A binder for this bacterial DUF86 domain-containing protein faced a mostly helical surface where acidic, basic and nonpolar side chains lay close together. The chemical problem was to cover the nonpolar groups without stranding a neighbouring charge away from water or a partner.

The target sequence: MSPRPWYVRIDDILDAMTNIRTFIDGLTEDTFVSDKKSIRAVAYEIAVIGEAVRHLPAEVKERYTTVPWPRLQAMRNVVIHEYFRIDVDLLWHTVVENLLPLEETLRAIRDAEDG

The starting antibody Fv: VH: QVQLVESGGGVVQPGRSLRLSCAASGFTLSSYTMHWVRQAPGKGLEWVAIILSRRGNKYYADSVKGRFTISRDNSKNTLHLQMNSLRAEDTAIYYCARYHIIYDSSGKLIREDVWGQGTTVTVSS VL: QSVLTQPPSVSEAPRQRVTISCSGSSSDTVTYSANWYQQFPGKAPKLLIYYVSNRPSGVSDRFSGSKSGTSASLAISGLQSEDEAYYYCAAFDIFLGSYVFGGGTKLTVL

A model of the two together, with the target as the first chain:
Amino acid sequence: MSPRPWYVRIDDILDAMTNIRTFIDGLTEDTFVSDKKSIRAVAYEIAVIGEAVRHLPAEVKERYTTVPWPRLQAMRNVVIHEYFRIDVDLLWHTVVENLLPLEETLRAIRDAEDG
Amino acid sequence: QVQLVESGGGVVQPGRSLRLSCAASGFTLSSYTMHWVRQAPGKGLEWVAIILSRRGNKYYADSVKGRFTISRDNSKNTLHLQMNSLRAEDTAIYYCARYHIIYDSSGKLIREDVWGQGTTVTVSS
Amino acid sequence: QSVLTQPPSVSEAPRQRVTISCSGSSSDTVTYSANWYQQFPGKAPKLLIYYVSNRPSGVSDRFSGSKSGTSASLAISGLQSEDEAYYYCAAFDIFLGSYVFGGGTKLTVL
């Protein structure tokens, strides 16, 4: 069977980011770190993002150097430790500082490939 | 009005201790992540310590780990930095800062910084 | 860990445009979310730009931010003597769990 086109992995990342925005809507740092449902939902989406990046061809990652692919792929390992222990304090900063600001760059990649 | 005011700086000999304070007004300090940042004379900004909101997890730069302790006194709405075993290289202006990111209804990230004016620590023989 | 590299100094004539760079490592950088601070001697840093290109309320539109590749840039147009200060880029490093500051750039208005 043919593998999925690589740009589907970009769609998977963008969908996960949209889900994260939904899960943190109306939360602040203080309220997020006590909201167990949102914490686990966000952590799952970060793992989805890391897996999608892992499946991107090296050629794609070399073409689009404006995205920090190694950081995106490793992000799960920084905030989710052994046996799914989540560093909830770091998770909020990871999402709002490092992850969500990348959405525009990723959409530009997707738009360029539709084109 | 949201404000941070540092105090407790001074001149001390190497090996001694000093305790810095940062009084917060206009907000509840324990609801926010708080930082200490320092600047040695003629040098750039260096992050020193962070205490996270609510749970109060603490992180330190390698250069101060084991010697400095960040803490807060919620009854006085005050952040502290206990500095032990001081060295000449700890000489700096020390700032406290509140970091806050707001995710508005349109999905835009808005960042709000609050910095104190700093307190000077000099470690010399 | 991430290192943010800035030129130690830049200079330019009044009313001209100056650009200050902030470079991360070639393979892993946080400059895509870079913040910029202005600092006058003896004063606390002031946030000028956050997340590459956003200006806080009250910051002149003469200050702008951008990125290209693994670098972020602060541009100051219509340069004035009052812009003479130190400028720092900074970003959140998830591996440190805190901010990383560039070494700072002294801007001189000639």

HC and LC mark the binder's heavy and light chains, each numbered sequentially; unmarked residues belong to the target. All structures and binding changes were computed, and none was measured in a laboratory. Each trial was compared with the parent sequence, the best design up to that point.

Trial 1 made the substitution LC Y32R in CDR-L1, where the tyrosine packed against P68, N98 and L102 and hydrogen-bonded to N98. The predicted verdict on binding: greatly worsened. No reliable pose emerged. A flexible, charged side chain was probably a poor replacement for a ring lying against proline and leucine.

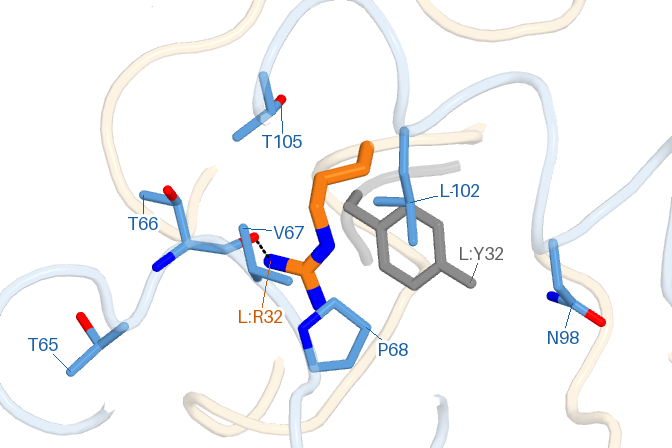
LC Y32R near target P68, N98 and L102, with the old side chain gray, the new one orange and target residues blue. These views use one predicted model apiece and draw its polar contacts as dashes; only those that persist from model to model count as bonds in the text.

Trial 2 introduced LC G97R in CDR-L3, where the glycine only grazed L90. There was reason to expect stronger binding, and this became the parent sequence. The arginine packed against L90 and hydrogen-bonded to the V78 backbone, apparently filling unused space while giving its polar tip a partner.

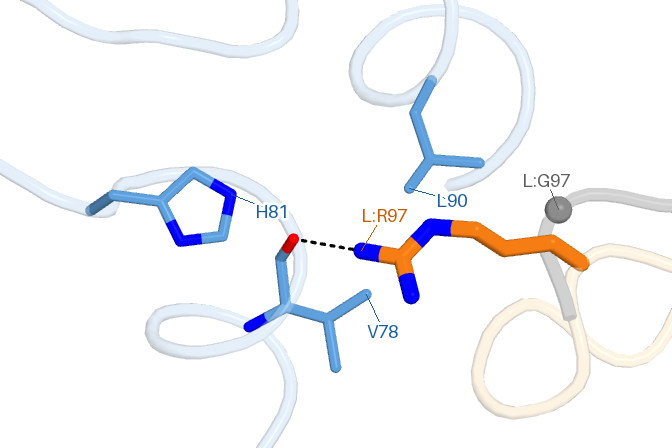
LC G97R with target V78, H81 and L90.

Trial 3 combined LC T29I, at a CDR-L1 threonine that brushed R71, with LC R97G, at the arginine touching V78 and L90. Given both, the binder was predicted to bind worse. The isoleucine merely skimmed N98, and the glycine lost the backbone hydrogen bond. This fitted the arginine's earlier benefit, though LC T29I may have contributed.

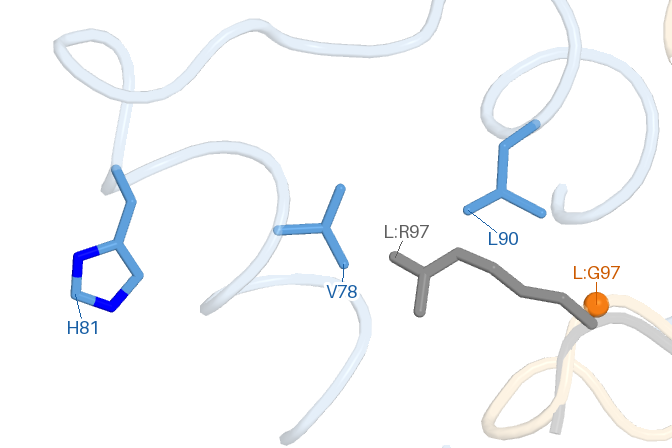
LC R97G with target V78, H81 and L90.

Trial 4 paired HC S53E in CDR-H2 with LC F95E in CDR-L3. The serine hydrogen-bonded to E29, and the phenylalanine rested on R71, A74 and V78. The computed verdict was much weaker binding, with no dependable pose. Either glutamate could have been responsible, since one put negative charge beside E29 and the other replaced a ring on a partly nonpolar patch.

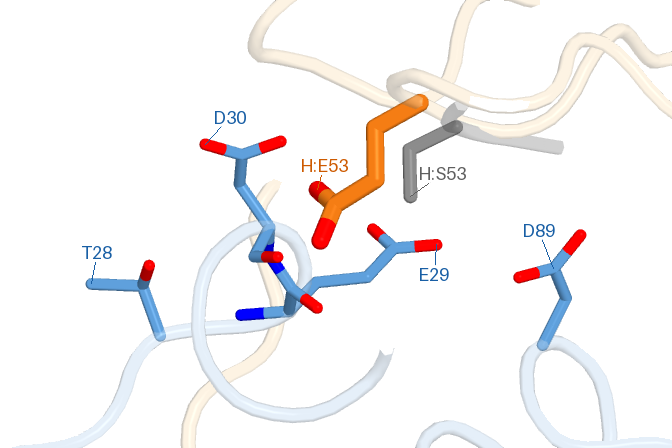
HC S53E near target E29 and D30, with the variant laid onto the earlier design's pose.

Trial 5 made LC I94E alone, at a CDR-L3 isoleucine packed against M75, T94 and N98. Binding was expected to be far weaker. The model could not place the binder with confidence, plausibly because burying a carboxylate here meant shedding water with little compensation.

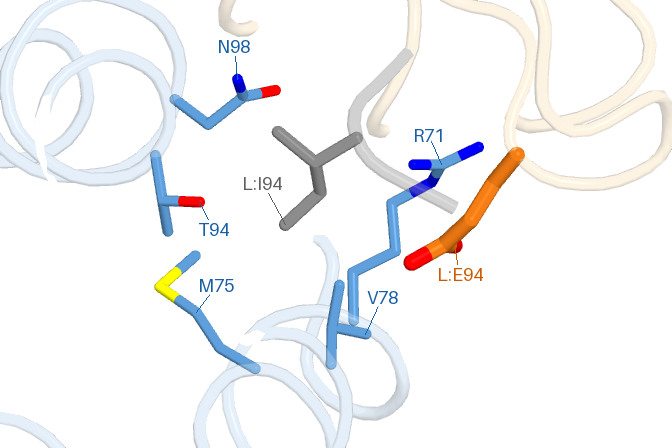
LC I94E near target M75, T94 and N98, with the variant laid onto the earlier design's pose.

Trial 6 joined HC N57F, at a CDR-H2 asparagine hydrogen-bonded to D87, with LC Y32Q, at the tyrosine on P68, N98 and L102. With these, the binder was predicted to bind less well. The phenylalanine hardly reached D87. The glutamine kept L102 and hydrogen-bonded to T105 and the T66 backbone, but left P68 and N98. New polar contacts seemed not to repay the combined losses.

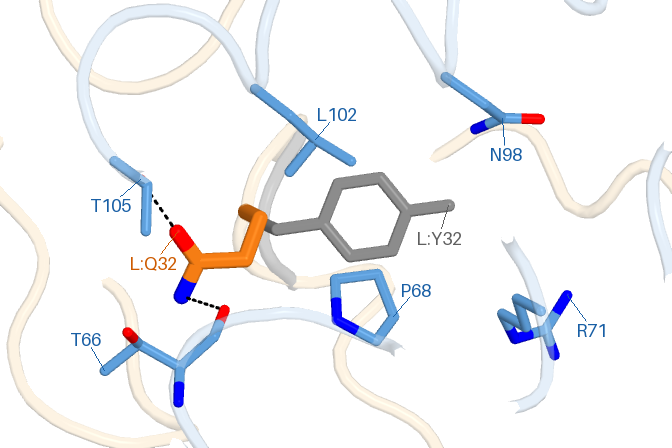
LC Y32Q with target T66, P68, N98, L102 and T105.

Trial 7 tested HC R54E and HC Y103W. The CDR-H2 arginine formed a salt bridge with D30 and touched V33, while the CDR-H3 tyrosine lay against R21. Predicted binding held about steady, and the parent sequence stayed. The glutamate retained only the V33 contact, while the tryptophan covered I24, D25 and G26 and hydrogen-bonded to the L27 backbone. A loss and a gain may have cancelled.

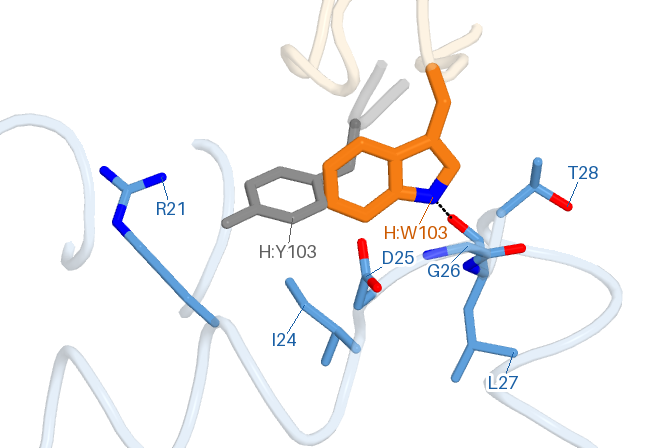
HC Y103W with target R21, I24, D25, G26 and L27.

Trial 8 combined HC S31K, at a CDR-H1 serine touching D30, with LC Y51G, at a CDR-L2 tyrosine against E97 and P101. Binding was expected to be neither stronger nor weaker, and the pair was not kept. The lysine packed on D30 without forming a salt bridge, and the glycine made no lasting contact. The ring thus appeared dispensable, unless the lysine masked its loss.

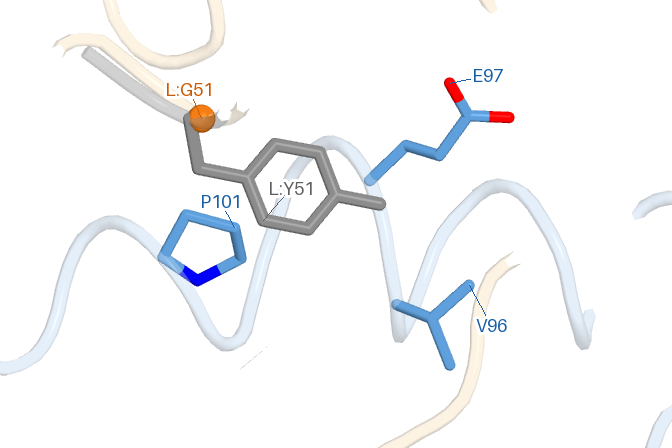
LC Y51G with target V96, E97 and P101.

Trial 9 made HC N57S and HC Y103V, replacing the asparagine bonded to D87 and the tyrosine on R21. So changed, the binder was predicted to bind better, and it became the parent sequence. The serine grazed D89, while the valine packed against I24 and W92 and formed a backbone-to-backbone hydrogen bond with G26. Smaller side chains may have let the loops settle closer, but neither was tested alone.

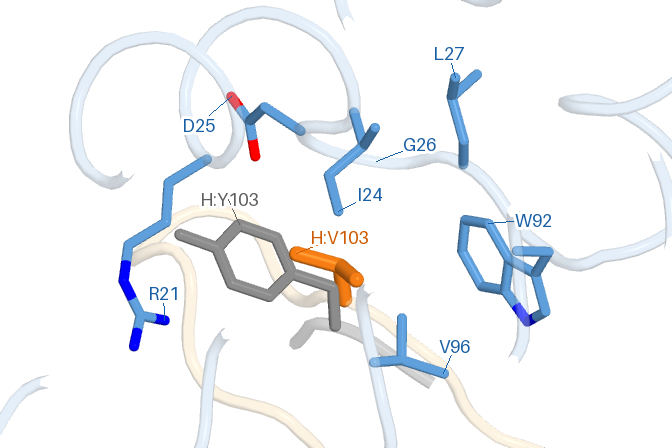
HC Y103V with target R21, I24, G26 and W92.

Trial 10 introduced HC L52F, at a CDR-H2 leucine touching D89, and HC G107N, at a CDR-H3 glycine whose backbone hydrogen-bonded to R21. The modelled verdict was improved binding, and both entered the parent sequence. The phenylalanine reached H93 as well as D89, and the asparagine kept the backbone bond while packing against R21. Elsewhere, HC S57 gained a hydrogen bond to D89, and LC R97 a salt bridge with D87. Both substitutions added contact without sacrificing their existing partners, which may explain the gain.

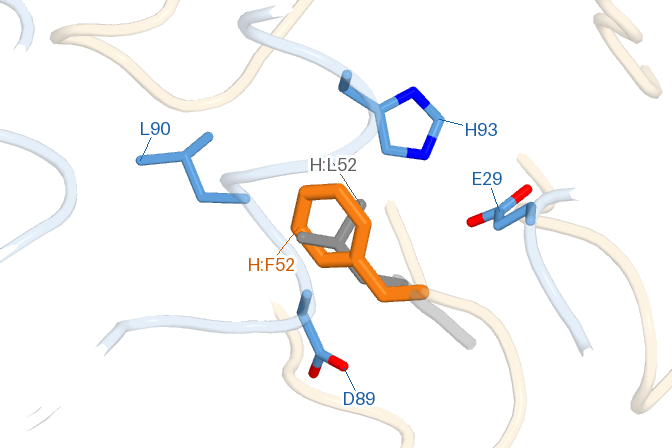
HC L52F with target D89 and H93.

Trial 11 paired HC T33S with LC I94Y. The CDR-H1 threonine hydrogen-bonded to E29 and H93 and packed on the latter; the isoleucine touched M75, V78, T94 and N98. There was reason to expect little change in binding, and the parent sequence stood. The serine preserved the hydrogen bonds, and the tyrosine preserved the packing while adding a bond to the R71 backbone. Set beside trial 5, this suggested that LC position 94 accepted extra bulk more readily than negative charge.

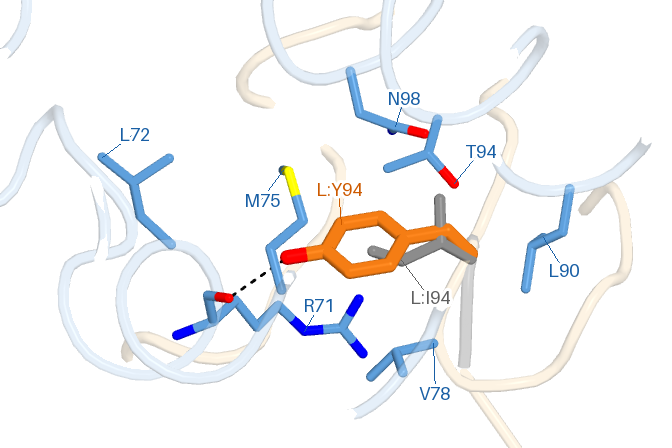
LC I94Y with target R71, M75, V78, T94 and N98.

Trial 12 tested HC F52N, at the ring on D89 and H93, with LC D28Y, at a CDR-L1 aspartate salt-bridged to R71. Given these, the binder was predicted to bind far worse. The asparagine hydrogen-bonded to H93, but HC T33 lost its hold on that histidine and HC S53 its bond to E29. The tyrosine packed on P70 and bonded to R71 through its backbone, without a salt bridge. Either disruption could have driven the decline.

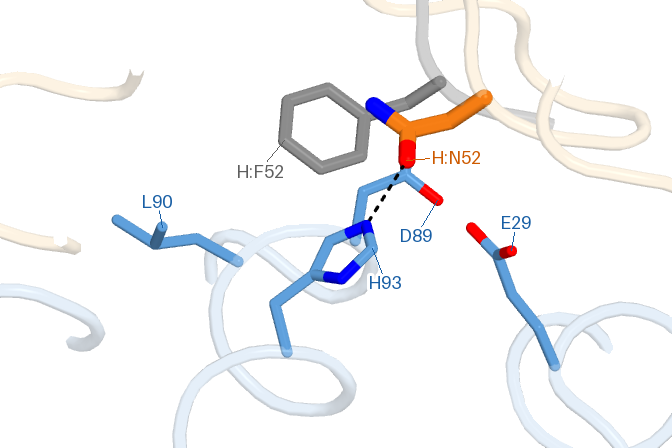
HC F52N with target E29, D89 and H93.

Trial 13 combined LC Y32L, at the tyrosine on P68, N98 and L102, with LC F92W, at a CDR-L3 phenylalanine against L90, H93 and E97. The predicted verdict was a large loss of binding. The leucine kept the nonpolar contacts but left N98. The tryptophan gave up L90 and H93, retaining E97 and the backbone bond to N98. Hydrophobicity alone seemed insufficient, and shape probably mattered at one or both positions.

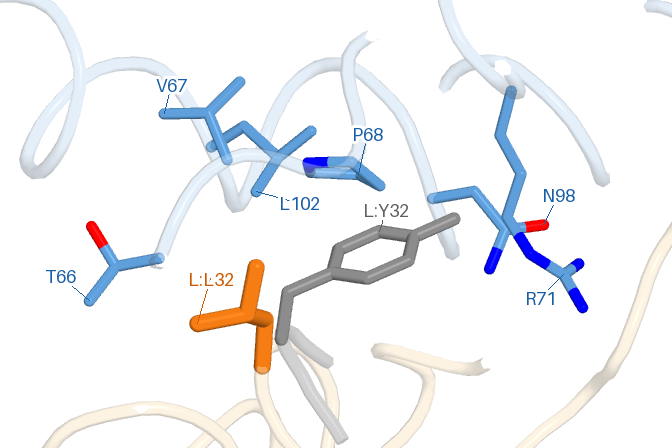
LC Y32L with target P68, N98 and L102.

Trial 14 made LC T29I, at the threonine brushing P68 and R71, and LC S98A, at a CDR-L3 serine with no stable target contact. Binding was expected to weaken. The isoleucine packed on R71 and the alanine stayed clear of the target, while the LC S2 bond to R71, the LC Y32 bond to N98 and the HC R111 salt bridge with E97 disappeared. The direct contacts did not explain the result; the loops may have shifted.

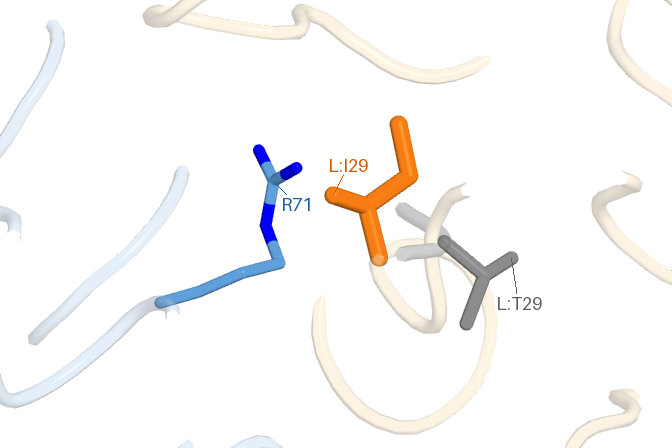
LC T29I beside target R71, with the old binder laid onto the new pose.

Trial 15 introduced LC F92S and LC F95W, replacing the ring on L90, H93 and E97 and the ring on R71, A74 and V78. With both, the binder was expected to bind worse. The serine barely reached E97 and N98, the tryptophan exchanged A74 for M75, and LC D28 lost its salt bridge with R71. Lost packing at LC position 92 was a plausible cause, though not an isolated one.

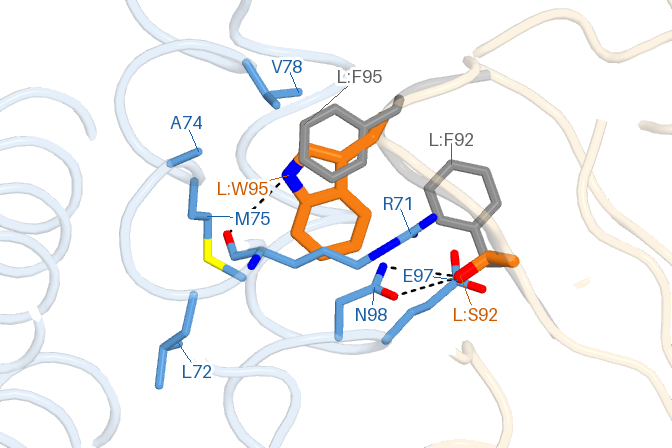
LC F95W and LC F92S with target R71, A74, M75, V78, E97 and N98.

The best design overall came from trial 10 and carried LC G97R with HC L52F, N57S, Y103V and G107N. It was predicted to bind far better than the start, with moderate confidence in the modelled interface.

Its sequence: VH: QVQLVESGGGVVQPGRSLRLSCAASGFTLSSYTMHWVRQAPGKGLEWVAIIFSRRGSKYYADSVKGRFTISRDNSKNTLHLQMNSLRAEDTAIYYCARYHIIVDSSNKLIREDVWGQGTTVTVSS VL: QSVLTQPPSVSEAPRQRVTISCSGSSSDTVTYSANWYQQFPGKAPKLLIYYVSNRPSGVSDRFSGSKSGTSASLAISGLQSEDEAYYYCAAFDIFLRSYVFGGGTKLTVL

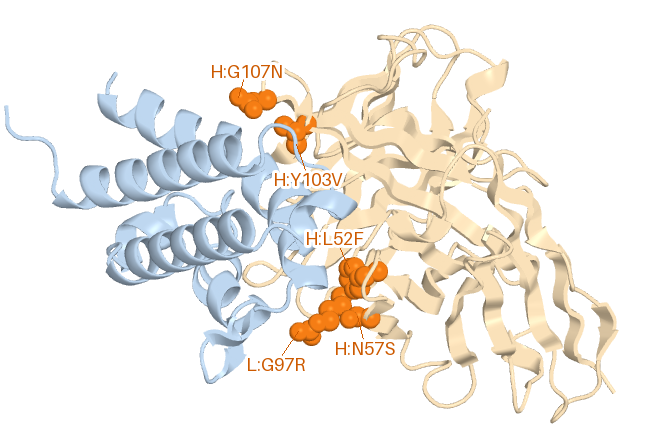
The whole final complex, with the target pale blue, the binder pale orange and side chains differing from the start as orange spheres.

Against this target, the predictions favored a core of uncharged light-chain side chains: tyrosine at LC 32 on P68, N98 and L102, isoleucine or tyrosine at LC 94 on M75 and V78, and phenylalanines at LC 92 and 95. Around it, they favored arginine at LC 97, reaching L90 and D87, while acidic LC D28 and LC D93 paired with R71.

On the heavy chain, they favored phenylalanine at HC 52 against D89 and H93, small hydroxyl side chains at HC 33, 53 and 57 near E29 and D89, valine at HC 103, and asparagine at HC 107 beside R21, although these were only ever tested in pairs. The clearest things to avoid were arginine at LC 32 and glutamate at LC 94. Paired trials also cautioned against any other replacement tried for the core aromatic rings, isoleucine at LC 29, an acid beside E29, and giving up the LC D28 salt bridge.